The binder covers a patch of helix, strand and adjoining loops on a GSKIP domain-containing protein from Harpellales. The binder is a nanobody, numbered sequentially rather than by an antibody scheme. All structures and binding effects here are computed, not measured.

Target: MFSANDELNETIKEHLYGISTCKMIELKDGNARALLKLLEGDELLIELSEKYYRIIEIKNSNNPNLFKLNYNYESLTALLRDSSMKFQDQMYKELVSKLEKFA

Starting binder: QVQLQESGGGTVQPGGSLKLSCSAAPEITSLILQMGWFRQAPGQEREFVAGINFFNDITYYADSVKGRFTISRDNAMNAVYLQMNSVKAEDTAVYYCAASFSSRISPEPEDYDYWGQGTQVTVSS

Folding the sequences together gives this model.
Amino acid sequence: MFSANDELNETIKEHLYGISTCKMIELKDGNARALLKLLEGDELLIELSEKYYRIIEIKNSNNPNLFKLNYNYESLTALLRDSSMKFQDQMYKELVSKLEKFA
Amino acid sequence: QVQLQESGGGTVQPGGSLKLSCSAAPEITSLILQMGWFRQAPGQEREFVAGINFFNDITYYADSVKGRFTISRDNAMNAVYLQMNSVKAEDTAVYYCAASFSSRISPEPEDYDYWGQGTQVTVSS
């Protein structure tokens, strides 16, 4: 059985190609949190709770209005696509790389 | 409530070998993104020895131990090992296991979230 921490940890690992760094934050309440540093340099505190991913705090940003605070995303991918143009670029490169292996 | 437990310390002759082990408690394994080893000799500050990322298995070593020490991990157990070969008198220290919730490897002790209690390694003839 996976905890919220297990799910967030594994999902973050799958997205590290498009994030600068992250730090897991210990919680004991069945939720999971991580501090994400986007490739743009912005730092976001995110939370996985009740199957939704949300930005619960913008820790560091020159342009905080780009982010939807407390909006429920269905996946970390959706959150990152909506929050980071550089993530979108890396995700596209990752997809093209996988397709070229099959072509 | 021990979160990280080291084992394998002891006395070894110069030029000999010793293997240290560290295991993480189950309740923190889902938070760990990397683990490493530090050491502290009497009268000195705790210094980085080796580290390993849990997501890509890339390893890092302090210059003083490169070629002599090898860090590895057991994927199934969230445990790390430090194989110490060709040990020298200057390797005498208390060795600490450390775990980090950050994806960034760091030689700085303050960047680590949990620490073991340490295991003594003594190199003497």

Of the binder's three recognition loops, CDR1 reaches from target Asn5, Asp6 and Asn9 to Met24 and Glu26, while CDR2 rests on target Lys13 and Leu16. CDR3 pairs backbone to backbone with target Cys22 and Met24. Each round edits the working design, the best so far.

Q: Would Ser30→His/Phe55→Glu/Phe101→Lys/Ser102→Leu, spanning all three loops, help or hurt the interaction?

A: Hurt, badly, in the prediction. Phe55 and Phe101 normally cover target Leu16 and Met24, and charged replacements probably suit those hydrophobic residues poorly. No reliable pose emerges, and no single edit can be blamed.

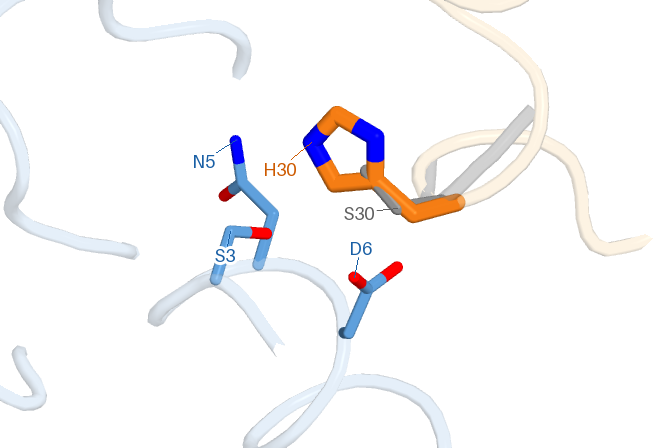
Ser30→His near target Asn5 and Asp6, with the old side chain gray, the new orange and target residues blue. Each close-up shows one of several predicted models, with close polar atoms joined by dashes; the text follows the consensus of the predictions, so the two can differ.

Q: Does Tyr114→Leu, in CDR3, affect how the binder binds?

A: It doesn't appear to: predicted binding is about the same. Leucine gives up the hydrogen bond to target Glu26, suggesting that this bond adds little here. Tyr114 stays.

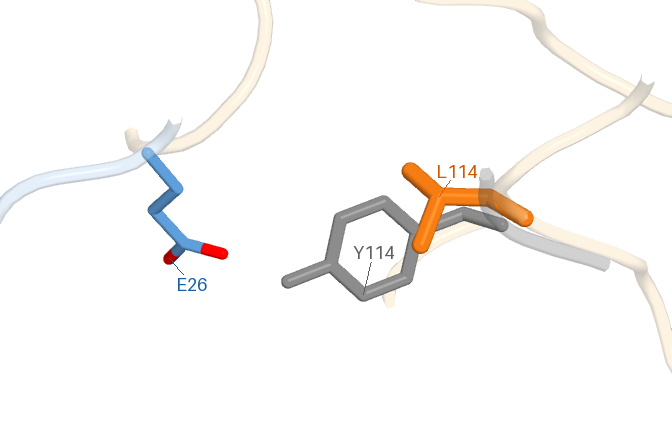
Tyr114→Leu beside target Glu26.

Q: True or false: Asp113→Trp, in CDR3, would favor binding?

A: False; it is predicted to disfavor binding strongly. Tryptophan cannot replace aspartate's salt bridge to target Lys23, and its bulk may be hard to accommodate, though the pose is too uncertain to tell.

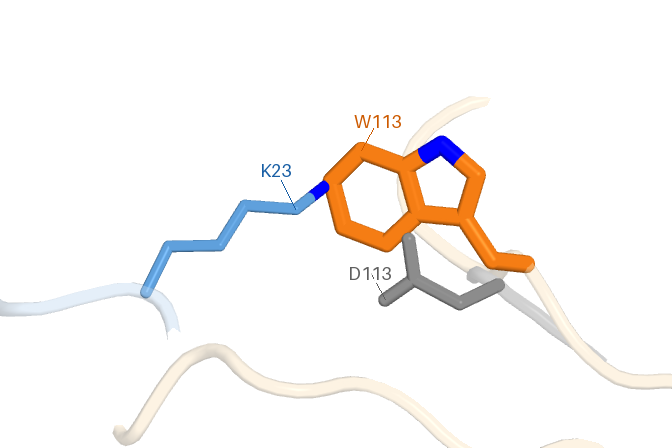
Asp113→Trp beside target Lys23.

Q: Is Ile32→Thr, in CDR1, an improvement over the working design?

A: Yes, a predicted improvement, and it is kept. Isoleucine only grazes target Asn9, whereas Thr32 makes a backbone hydrogen bond to it, and binder Ser30 gains a hydrogen bond to target Asp6. The smaller, more polar residue may let the loop settle against the helix.

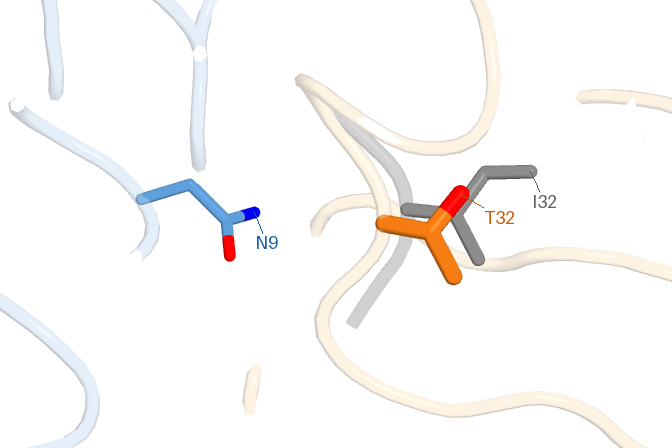
Ile32→Thr beside target Asn9.

Q: Does Ser103→Met, in CDR3, help or hurt?

A: It hurts predicted binding greatly. Serine touches target Leu16 and hydrogen-bonds to the target Cys22 backbone through both backbone and hydroxyl. Methionine lacks the hydroxyl, which may matter in this version of the loop, but there is no dependable pose to check.

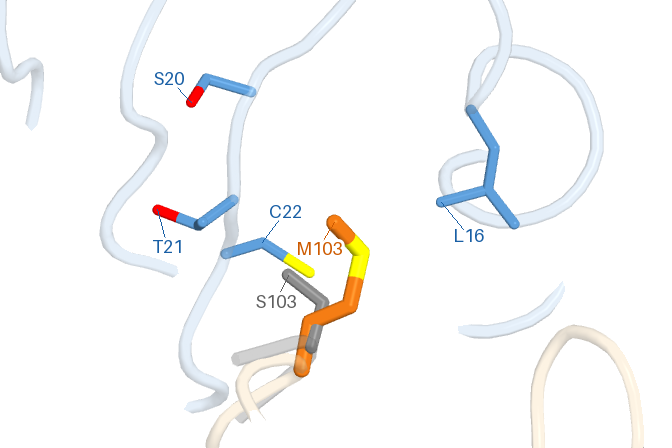
Ser103→Met near target Leu16, Thr21 and Cys22.

Q: Would Thr32→Pro/Phe55→Ile/Phe101→His/Ser103→Gln help or hurt?

A: Hurt, by a wide computed margin. The binder has no settled placement. Proline may distort the backbone that bonds to target Asn9, while the other edits alter residues contacting target Leu16, Cys22 and Met24.

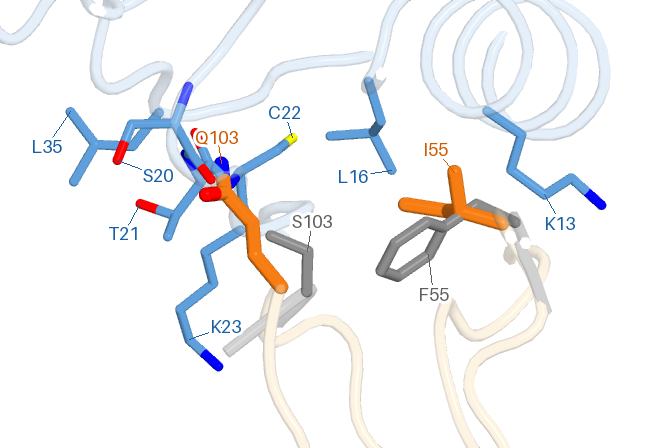
Ser103→Gln and Phe55→Ile near target Lys13, Leu16 and Cys22.

Q: Does Ser102→Thr, in CDR3, affect binding?

A: Not appreciably, as modelled. Both small hydroxyl residues lie against target Lys23, and the extra methyl finds no new partner. The working design keeps serine.

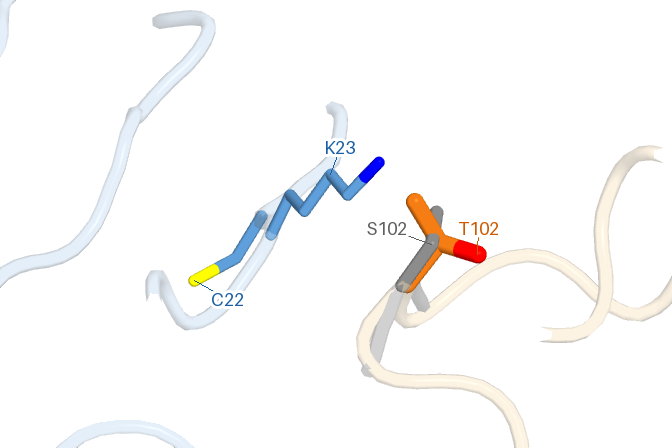
Ser102→Thr beside target Cys22 and Lys23.

Q: True or false: Ser103→Met/Arg104→Glu, in CDR3, would favor binding?

A: True, by prediction, and both edits carry forward. Met103 keeps the backbone pairing and lies against target Leu16, Thr21 and Cys22. Glu104 touches target Thr21, where arginine had no lasting contact. Binder Phe55 adds target Ile12 and Cys22, although Thr32 loses its bond to target Asn9 and Leu33 leaves target Lys13.

Since methionine alone fares badly, replacing Arg104 makes the difference, perhaps by letting the loop seat the longer hydrophobic side chain. Glu104 alone is untested.

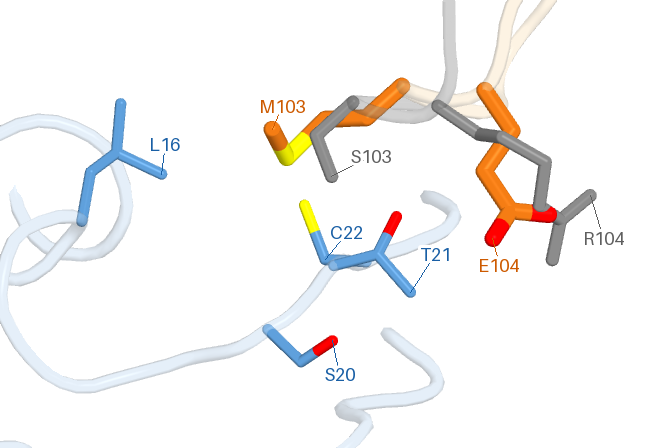
Ser103→Met/Arg104→Glu near target Leu16, Thr21 and Cys22.

Q: Is Asn56→Arg/Ser102→Thr/Ser106→Thr/Pro107→Thr, in CDR2 and CDR3, an improvement over the working design?

A: Yes, modelled binding improves, and all four are kept. Arg56 brushes target Ser20 and Thr21, Thr102 stays on target Lys23, and positions 106 and 107 still make no consistent contact. Binder Phe55 gains target Asn9, while Leu33 loses a contact with target Cys22. These small shifts do not clearly explain the gain.

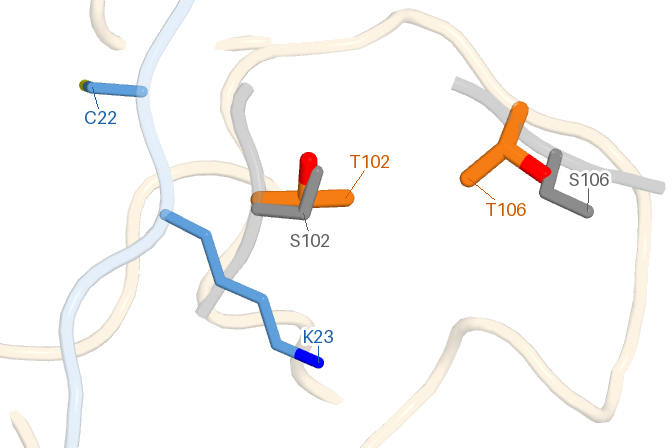
Ser102→Thr and Ser106→Thr with target Cys22 and Lys23.

Q: Does Leu33→Gln/Phe55→Leu/Phe101→Asn/Asp113→Glu help or hurt?

A: It hurts severely in the prediction. Gln33 hydrogen-bonds to target Asn9, Asn101 adds a bond to the target Met24 backbone, and Glu113 forms a salt bridge with target Lys23. Yet Leu55 retains only target Leu16 from phenylalanine's broad footprint, and contacts with target Asp6, Thr21 and Glu26 are lost elsewhere. New polar bonds apparently fail to repay the lost packing.

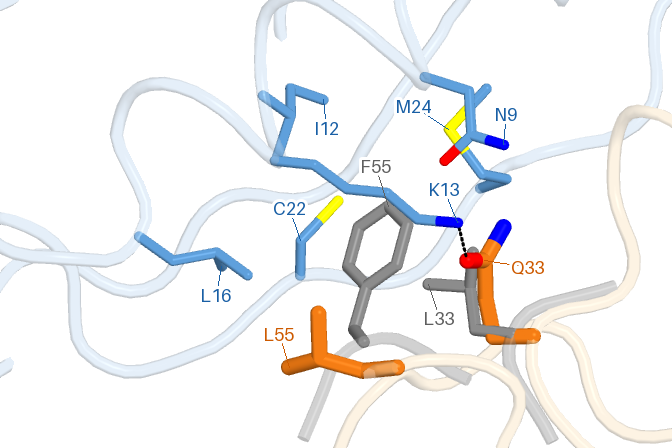
Phe55→Leu and Leu33→Gln near target Asn9, Leu16 and Met24.

Q: Would Ser30→Ala/Leu31→Ile/Leu33→Ile/Tyr114→Thr help or hurt the interaction?

A: Hurt, with a large predicted loss. Ala30 lacks the hydroxyl that bonds to target Asp6, and Thr114 loses target Glu26, although binder Asp113 regains its salt bridge to target Lys23. Both isoleucines keep their partners, but their branching may fit less well.

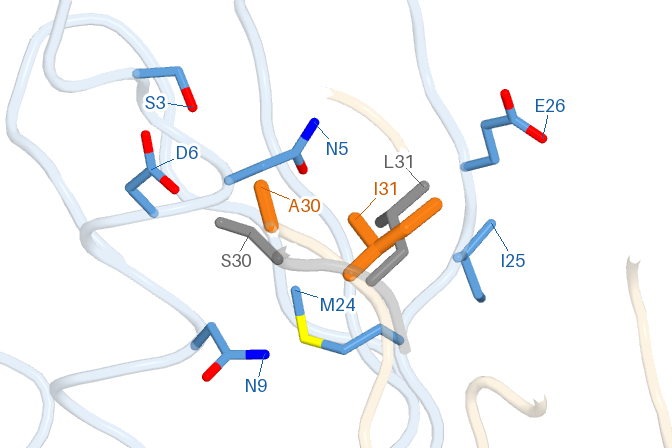
Ser30→Ala and Leu31→Ile near target Asn5, Asp6 and Met24.

Q: Does Ser30→Ile, in CDR1, affect binding?

A: It seems to: predicted binding weakens sharply. Serine tucks against target Asn5 and Asp6 and hydrogen-bonds to Asp6 and Asn9. Isoleucine yields no trustworthy pose, and is probably too bulky and nonpolar for this spot.

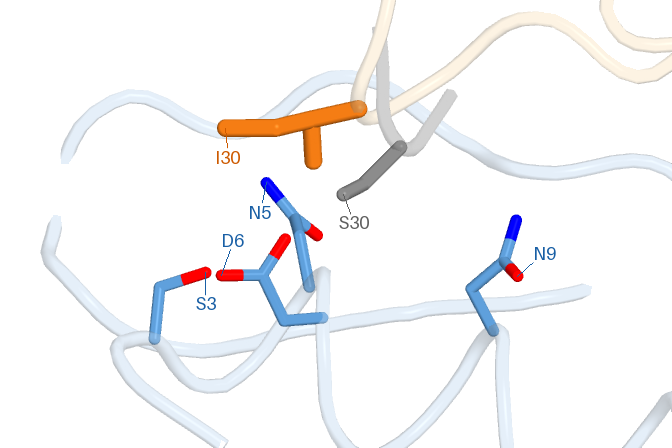
Ser30→Ile near target Asn5, Asp6 and Asn9.

Q: True or false: Arg56→Ile/Phe101→Glu/Thr102→Val/Asp113→Ser would favor binding?

A: False; much weaker binding is expected. The pose is unresolved, but one plausible cost is replacing the ring on target Met24 with a negative charge near target Glu26.

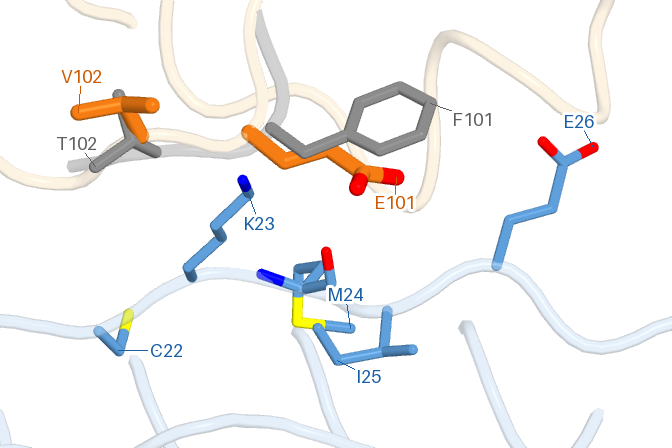
Phe101→Glu and Thr102→Val near target Lys23, Met24 and Glu26.

Q: Is Leu31→Ile, in CDR1, an improvement over the working design?

A: No, it is a predicted step backward. Both isomers touch target Asn5, Met24 and Glu26, so the contacts leave the loss unexplained. Branching nearer the backbone may fit less comfortably.

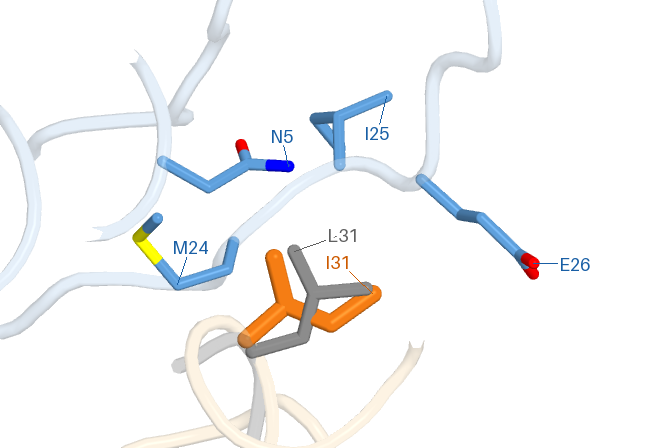
Leu31→Ile near target Asn5, Met24 and Glu26.

Q: Does Leu31→Tyr/Arg56→Tyr/Phe101→Gln/Glu104→Tyr help or hurt?

A: It hurts computed binding heavily. The tyrosines may crowd target Ser20, Thr21 and Met24, while glutamine offers Met24 less hydrophobic surface than phenylalanine. Without a reliable pose, these remain guesses.

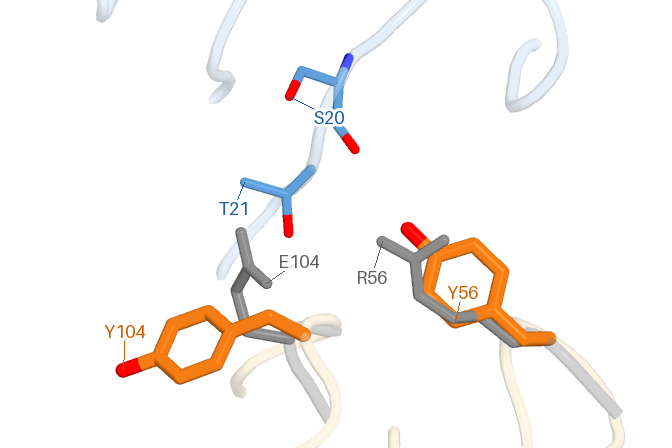
Arg56→Tyr and Glu104→Tyr near target Ser20 and Thr21.

Q: Would Ser30→Asp/Leu31→Gln/Phe55→Gly/Phe101→Tyr help or hurt?

A: Hurt, and greatly, by prediction. No convincing complex forms. Asp30 may repel target Asp6, and Gly55 removes the ring that covers target Ile12, Leu16 and their neighbors.

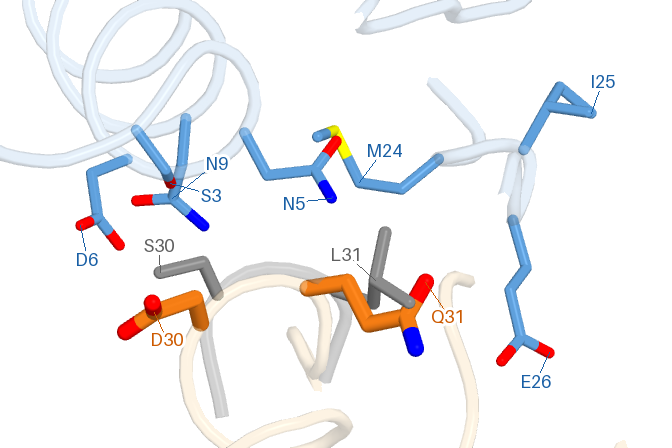
Leu31→Gln and Ser30→Asp near target Asp6, Met24 and Glu26.

Q: Does Phe55→Arg/Arg56→Asn/Met103→Tyr/Tyr114→Asn affect binding?

A: It seems to: modelled binding falls steeply. The placement is uncertain, but Arg55 would bring positive charge beside target Lys13, and a rigid Tyr103 may not follow target Leu16 and Cys22 as flexible methionine does.

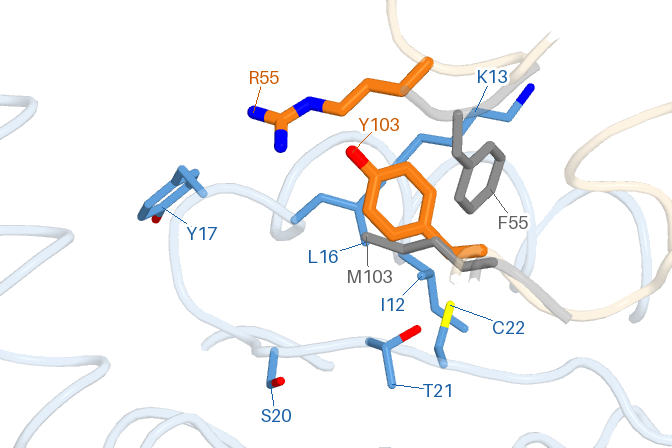
Phe55→Arg and Met103→Tyr near target Lys13, Leu16 and Cys22.

Q: True or false: Leu31→Tyr/Leu33→Phe/Arg56→Thr/Phe101→Trp would favor binding?

A: False; predicted binding is far poorer. Binder Leu31, Leu33 and Phe101 all converge on target Met24, so enlarging them together probably overfills the space, though no clear pose confirms it.

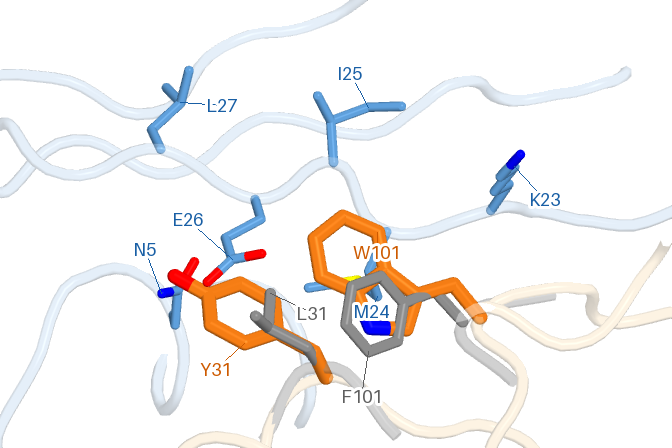
Leu31→Tyr and Phe101→Trp near target Asn5, Met24 and Glu26.

The best design comes from the ninth round and is predicted to bind far better than the start. It carries Ile32→Thr/Asn56→Arg/Ser102→Thr/Ser103→Met/Arg104→Glu/Ser106→Thr/Pro107→Thr.

Final binder: QVQLQESGGGTVQPGGSLKLSCSAAPEITSLTLQMGWFRQAPGQEREFVAGINFFRDITYYADSVKGRFTISRDNAMNAVYLQMNSVKAEDTAVYYCAASFTMEITTEPEDYDYWGQGTQVTVSS

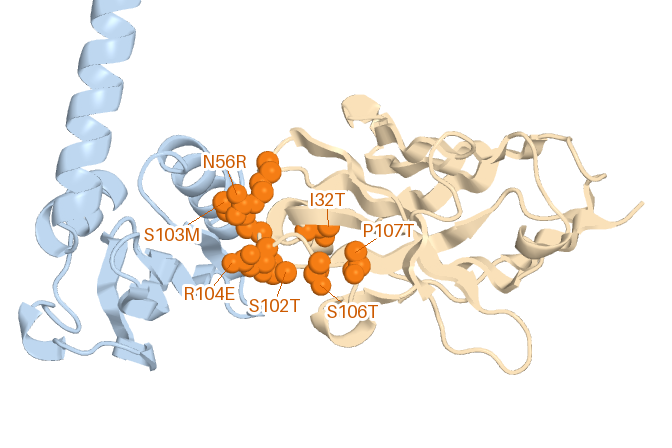
The final complex, with the target pale blue, the binder pale orange and the changed side chains as orange spheres.

Against this target, the predictions favor hydrophobic packing around a backbone pairing between binder positions 101 and 103 and target Met24 and Cys22. Binder Phe55 spreads its ring over target Asn9, Ile12, Lys13, Leu16 and Cys22, while binder Leu31, Leu33 and Phe101 surround target Met24. The evidence for positions 33, 55 and 101 comes only from combined edits. Methionine at binder position 103 is favored when Glu104 accompanies it.

At the polar edges, the predictions favor a small hydrogen-bonding serine at binder position 30, facing target Asp6. They accept serine or threonine at 102 and tolerate leucine in place of Tyr114. They argue against isoleucine at 30 or 31, tryptophan at 113, bigger rings crowded around target Met24, and trading the two interface phenylalanines for smaller or charged residues, even when new hydrogen bonds appear.